Tuning a nanobody against a Pam3 plug gp18 domain

Our target is a cyanophage baseplate Pam3 plug gp18 domain-containing protein from Parablautia intestinalis. The site we address spans hydrophobic strands, polar loops and a helix near the end of the chain.

Here is the target sequence: MEYIQVPDMNDSFSRVILCQKEYLIRFLYNGEHDYWSFGVYDTGKNILLQHRKIVPVAPLTHFDVSVHIPQGIFGCFTNLKHVGRKDFANGNVEFAFIPWEDLEVWRKENEIIR

And here is our starting binder, a 125-residue nanobody: QVQLVETGGGLVQTGGSLRLSCKASGRIIRLIRMGWFRQAPGKERDFVAKIRGDDDTTTYADSVKGRFTISRDNASNMVYLLMNNLKPEDTAVYYCAALVLELGEGGELVFNYYWGQGTQVTVSS

Predicted starting complex, target first:
């Protein structure tokens, strides 16, 4: 599992290494409607995963098995009901990526203990 | 489906120590993040401490730094709060909280955030 820093900016690209591949994550804050969104890009800034709203305690996002996107799920970790403009910067909300490999290890650890 | 149950609350003198425990039970794949919050009479619920389930990174409220220690045991799905050098202002109901990765009814992965019922801590002068 990888924690991803969300810059204290309305629009940013963050370079990350996920599943041993380099990606850009774009974080956008919509000031009109008070929400964050993210999208995933290759290093040439070609979009790989369309922008989606970052919501607290969101359902797991299941991605297609495309080899071009990060192999796992993104999560928003908080006890808040809403993710405001400063909630990443003040540490109230964390953004993370969970590889499929980690999920399989955790699932196996809990199922095999029968 | 997941339940959090706090234990270890009670009455203690100023300067004393107390250890709170929280047990998570149910169909849990992973405790992603665990924490403690407290609510003093007539006040809002305040953050105390949190710990990451993957790397044990800890975060504390300024009012408890150096006095309180959060820890966990993955094998037993337990989280602990060791409270040292207790003061009357630490008097509150203490709530365990956790972000849990679990199986939904359809066998799908879901994230849910849970609260315990709370345990009373009273620090006398």

Numbering runs sequentially along each chain, with no antibody scheme. Every structure and binding outcome here is computed, and none is measured.

At the start, binder I32, L99 and F111 gather around target F77, while binder I29, R30 and L101 lean on target W106 in the helix. Binder R33 and R52 form salt bridges with target E94, and binder Y113 lies against target loop residues T78 and N79. This is our first working design.

We begin with R33K, L99V and L109I, which our model suggests hinder recognition of the target. The lysine keeps the salt bridge to target E94 but loses arginine's hydrogen bond to the backbone of target F77. Valine still touches F77, while binder residue 109 moves from target L103 to P59 and H62. Even conservative swaps can rearrange contacts, though we cannot say which one costs us.

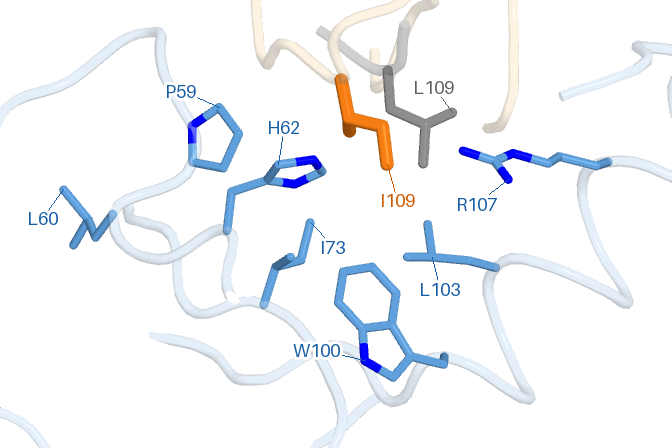
L109I near target P59, H62 and L103, with the old side chain in gray, the new one in orange and target residues in blue. Here and below, any dashes link polar atoms that lie close in one sampled model; the discussion ignores those that don't recur across predictions.

Introducing R30W, K50M and Y113M is predicted to lower binding sharply. The binder cannot be placed reliably, so we reason from the old contacts. The replaced residues met target W106, G91 and the T78 to N79 loop, and methionine cannot reproduce lysine's hydrogen bond to the G91 backbone.

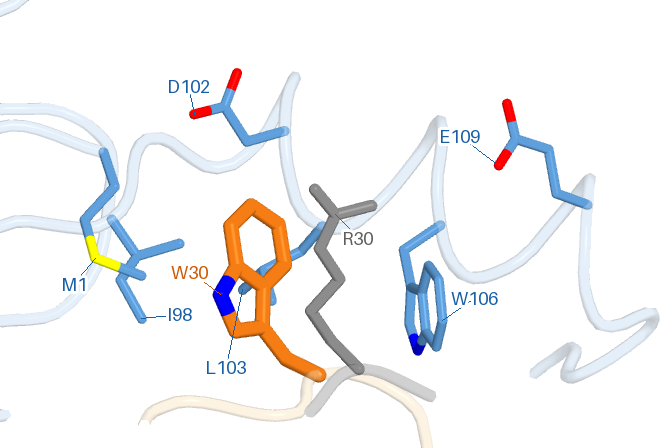
R30W beside target M1, W106 and E109.

With I29V, G53W and L99N, modelled binding surpasses that of the working design. Valine keeps its hold on the target helix and adds packing against N110, while the tryptophan finds no lasting contact. Asparagine 99, in CDR3, still touches target F77 and now hydrogen bonds to the T78 backbone, which a leucine side chain cannot do. Binder R33 and Y114 gain hydrogen bonds to target N92 and N79, respectively. A better polar match to these loops may explain the gain, although no mutation is isolated. We carry all three forward.

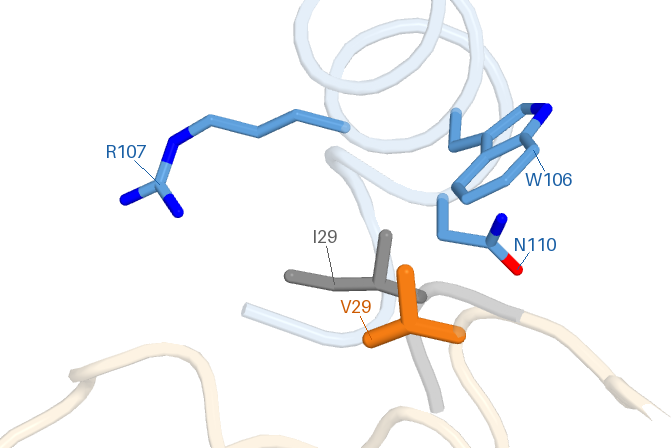
I29V against target W106, R107 and N110.

For R30Y, R52K and F111L, the computed verdict is a badly impaired binder, with no dependable structure of the complex. The arginines had met target W106 and E94, and the phenylalanine lay among target P59, I73, F77 and I98. Leucine may fill that hydrophobic patch less well.

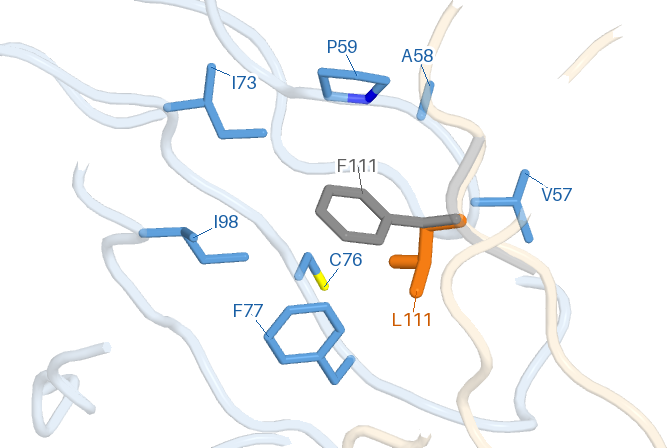
F111L, laid onto the earlier design's pose, among target P59, I73, F77 and I98.

The sequence containing R27M, V29T and Y113H is expected to bind more loosely. Methionine only grazes target R114, and threonine keeps valine's contacts. Histidine stays on target N79 but leaves V57, and binder K50 loses its hydrogen bond to target G91. Those modest changes do not clearly explain the drop.

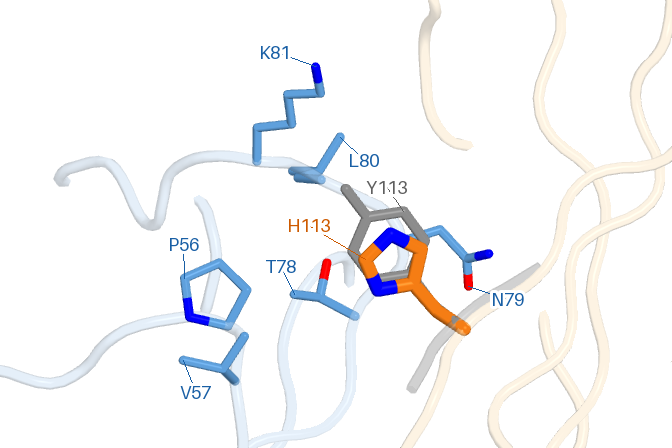
Y113H near target V57, T78 and N79.

When we examine D54V, A97D, N99Y and N112V, the predicted result is a large loss. Valine 54 adds contact with target Y3, and residue 112 stays off the interface. Aspartate scarcely reaches target N79, where alanine sat snugly. Tyrosine trades the hydrogen bond to target T78 for one to the P56 backbone, and binder R33 lets go of target F77. Added charge and bulk may fit poorly beside this loop.

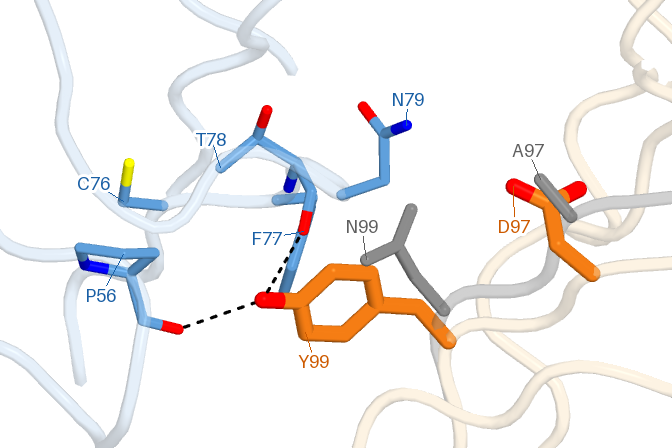
N99Y and A97D with target P56, F77, T78 and N79.

Our model suggests that R33E, K50G, D54R and A98R greatly hinder recognition, leaving no trustworthy pose. In the working design, binder R33 and K50 both pair with target E94. Removing both positive charges and placing a glutamate near that acid is a plausible cause, though the new arginines might also crowd target M1 and N79.

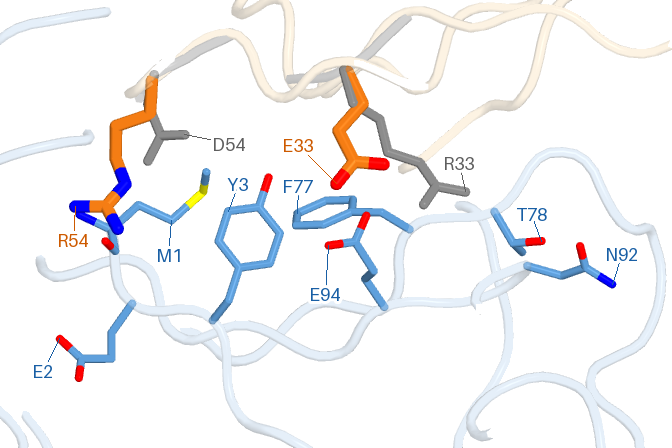
R33E and D54R, superimposed on the earlier design's pose, near target M1, F77 and E94.

Introducing I32R, A97D and F111Y is expected to lower binding steeply, and the binder's position becomes uncertain. Isoleucine and phenylalanine had covered target F77, and alanine had met target N79. Each replacement brings a charge or hydroxyl, and such groups are costly to bury without a partner.

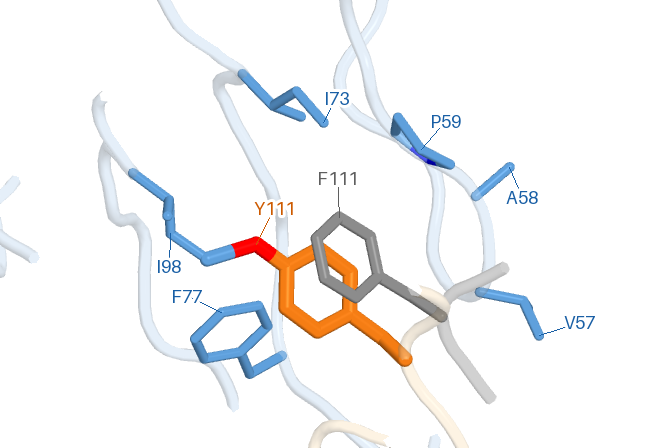
F111Y among target P59, I73, F77 and I98.

Predicted binding by the A98N, N99L and F111W variant trails the working design by a wide margin. Asparagine 98 makes no stable contact. Restoring leucine 99 removes the hydrogen bond to target T78, and binder A97 and Y114 lose their contacts with target N79. Tryptophan keeps phenylalanine's neighbours and adds target A58, so touching more residues need not mean a better design.

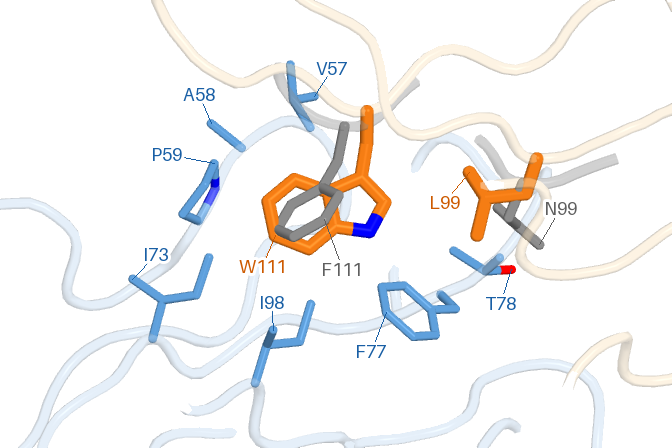
F111W and N99L beside target A58, F77, T78 and I98.

For V29R, I32Y and Y113F, the modelled verdict is a severely impaired binder with no settled orientation. Valine had rested on target W106 and N110, and isoleucine on target F77, so larger, more polar replacements may not fit. Phenylalanine also removes a hydroxyl from the ring that lay by target N79.

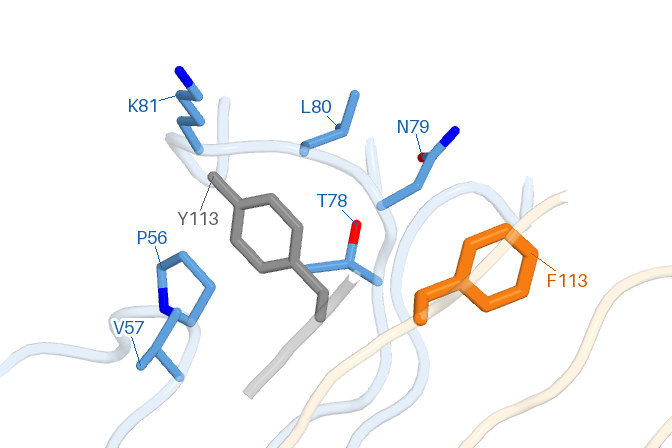
Y113F near target V57, T78 and N79.

The sequence containing V29Y, R30I, F111L and Y113L is predicted to bind far more loosely. We have no reliable new contacts to read. The first two mutations alter residues on target W106, and the others shrink aromatic side chains over target F77 and N79, so both CDR1 and CDR3 may lose their footing.

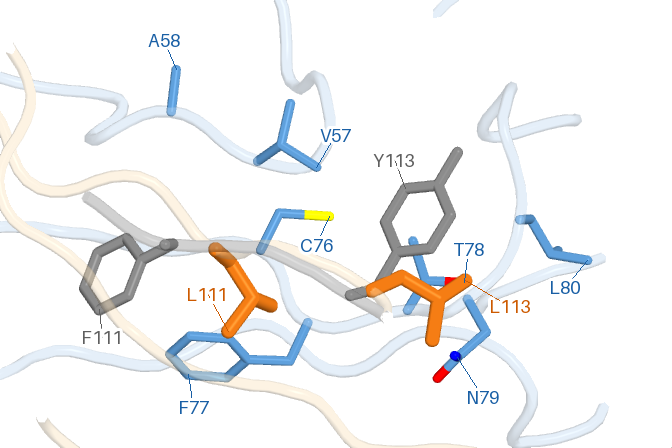
F111L and Y113L, placed on the earlier design's pose, with target V57, F77 and N79.

Turning to R30L, I32T and A97T, we compute a large loss relative to the working design. Binder residue 30 leaves target W106 for I98. Threonine 32 still meets target F77, with less hydrophobic surface to offer, and threonine 97 only brushes target N79. Binder V29 stops packing against target N110, and binder Y114 loses its bond to N79, suggesting a poorer fit at both helix and loop.

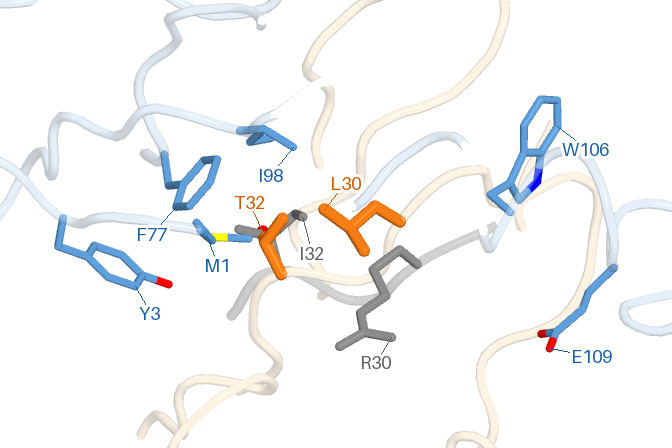
I32T and R30L near target F77, I98 and W106.

Our model suggests that I32L, R33G and F111V strongly hinder recognition. Leucine stays on target F77, but glycine gives up all of arginine's contacts. Valine reaches target A58 and F77 while losing P59, I73 and I98. An underfilled hydrophobic patch is one likely contributor.

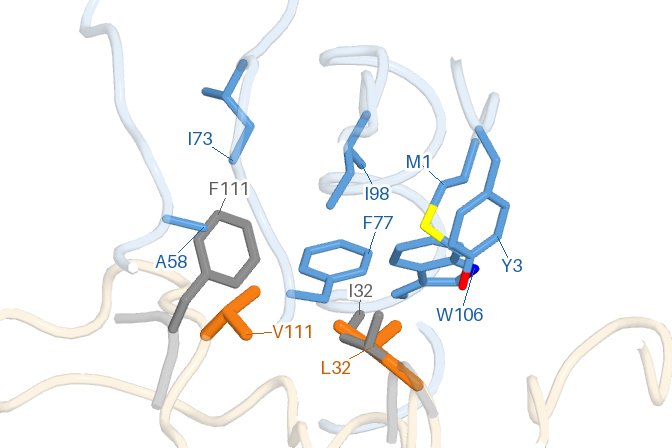
F111V and I32L with target A58, I73, F77 and I98.

Introducing V29S, N99L and Y113F is predicted to lower binding greatly, and no convincing complex emerges. Serine offers target W106 less nonpolar surface than valine, and leucine cannot make asparagine's hydrogen bond to target T78. Either could matter, as could the altered ring beside target N79.

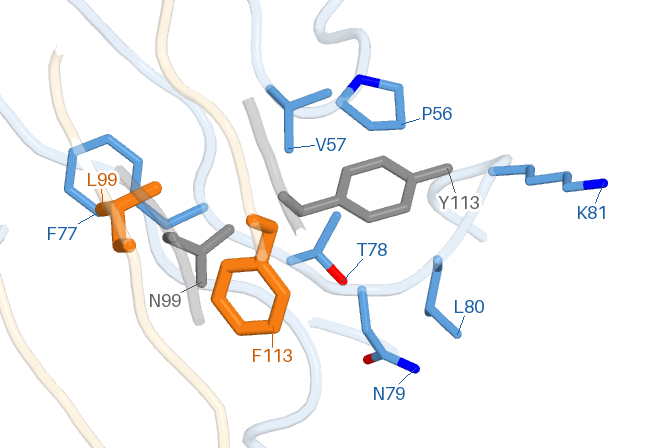
Y113F and N99L beside target F77, T78 and N79.

With R27K, R33F and F111L, computed binding falls far behind the working design. Binder residue 27 remains without a steady partner. Phenylalanine 33 touches target F77 but makes none of arginine's polar contacts. Leucine 111 meets target G75 and F77 and, like valine before it, abandons P59, I73 and I98, which again hints that this patch needs filling.

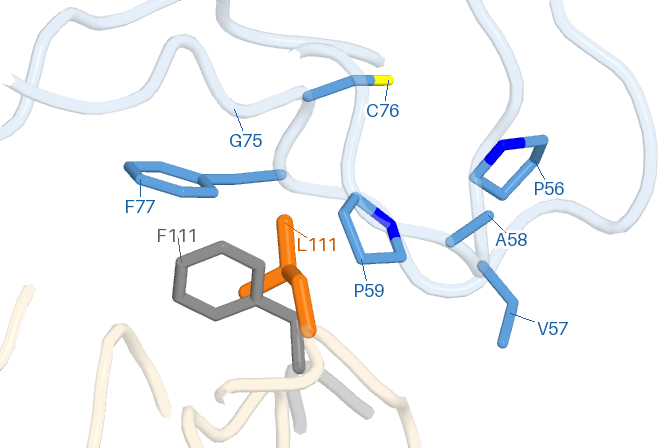
F111L near target P59, G75 and F77.

For R30L, K50H, L101Q and Y114L, the predicted verdict is a much weaker binder whose placement is unresolved. Binder R30 and L101 had both touched target W106, and the shorter, mostly neutral histidine is unlikely to keep lysine's salt bridge to target E94. Binder Y114 bonded to target N79 through its backbone, so its replacement is harder to judge.

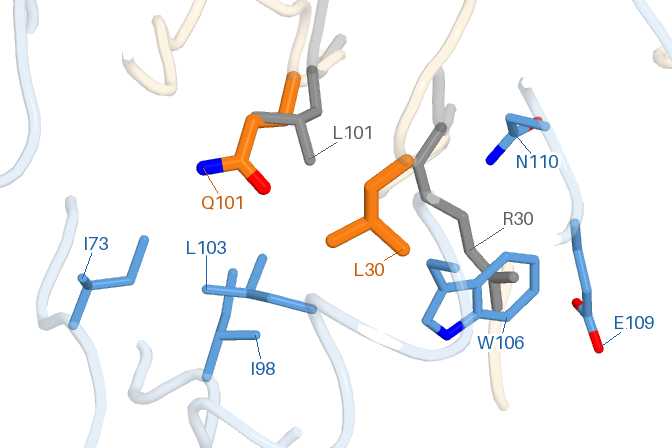
R30L and L101Q around target L103, W106 and N110.

The sequence containing K50H, R52K, L109V and Y113W is expected to bind much more loosely. Lysine 52 preserves the contacts with target Y3 and E94, valine finds target I73 and L103, and tryptophan lies on target T78 and N79. Histidine 50, however, loses target G91 and E94, and binder Y114 loses its bond to target N79. The new packing apparently does not compensate.

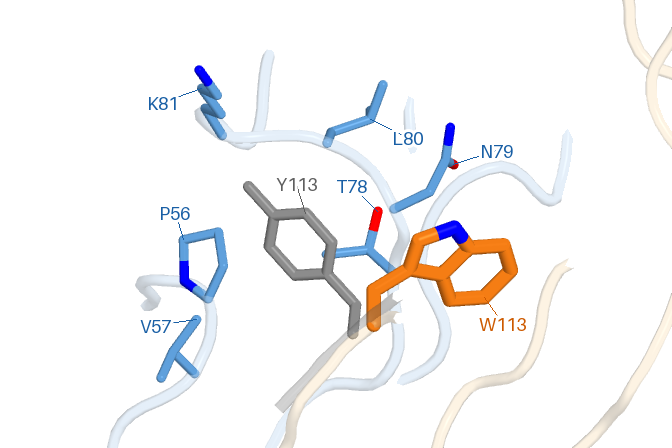
Y113W beside target T78, N79 and L80.

When we examine L101V, E102L and Y113A, the predicted result is a gain over the working design. Valine keeps contact with target W106, alanine still touches target N79, and residue 102 has no steady partner before or after. Binder F111 now reaches target W106 too, although binder K50 loses its bond to target G91. Smaller side chains may let CDR3 settle more comfortably, but the contacts do not prove it. All three mutations join the working design.

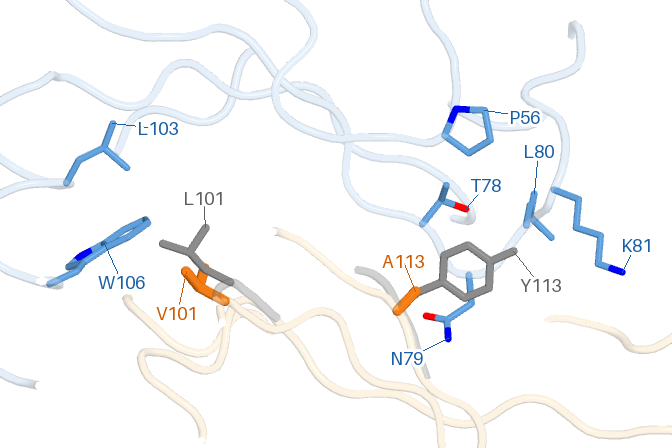
Y113A and L101V with target T78, N79 and W106.

Our model suggests that R33I, T57V, G104D and E105S enhance recognition. Isoleucine simply rests against target E94, giving up arginine's salt bridge and hydrogen bonds, and the other three positions make no lasting contact. Meanwhile binder K50 regains its bond to target G91, binder N99 adds one to target N79, and binder L103 meets target N110, while binder F111 leaves target W106. Perhaps binder K50 and R52 supply enough positive charge for E94, and the gains elsewhere tip the balance. We keep all four.

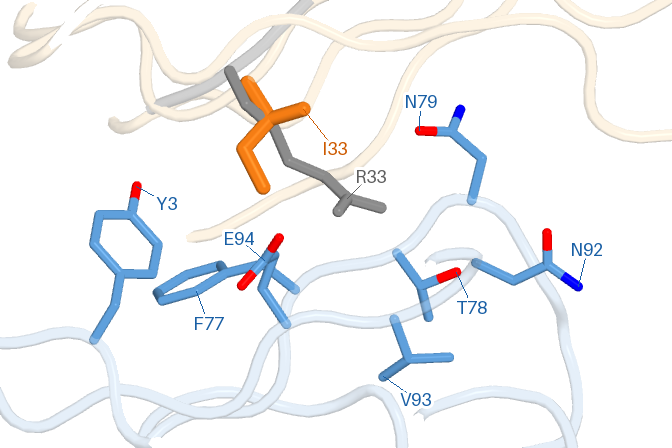
R33I near target F77, N92 and E94.

That gives us the best design overall, predicted to bind far better than the start. It carries I29V, R33I, G53W, T57V, L99N, L101V, E102L, G104D, E105S and Y113A.

Here is its sequence: QVQLVETGGGLVQTGGSLRLSCKASGRIVRLIIMGWFRQAPGKERDFVAKIRWDDDVTTYADSVKGRFTISRDNASNMVYLLMNNLKPEDTAVYYCAANVVLLDSGGELVFNAYWGQGTQVTVSS

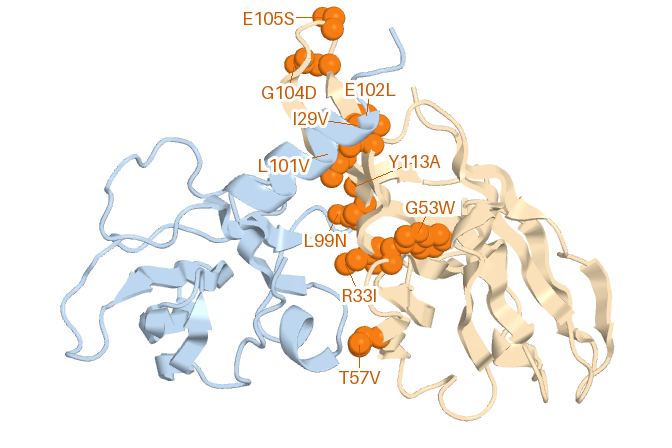
The whole final complex, with the target in pale blue, the binder in pale orange and the side chains that differ from the start as orange spheres.

So what does this target want? The mutations always come in groups, so the lessons for single positions are inferences. The predictions favor a hydrophobic centre, with phenylalanine at binder position 111 over target I73, F77 and I98, and isoleucine at 32 beside F77. Against target W106, they favor compact valines at binder positions 29 and 101, with arginine kept at 30. For target E94, they favor the positive charges of binder K50 and R52, while position 33 can do without a charge, at least as isoleucine. Along target T78 and N79, they favor a hydrogen-bonding asparagine at binder position 99 and small alanines at 97 and 113.

What the predictions disfavor is resizing binder F111, putting polar side chains at 29 or 32, adding bulk or charge at 97, and replacing R30, K50 or R52. Every design that does one of these things is predicted to bind more weakly than the design it comes from.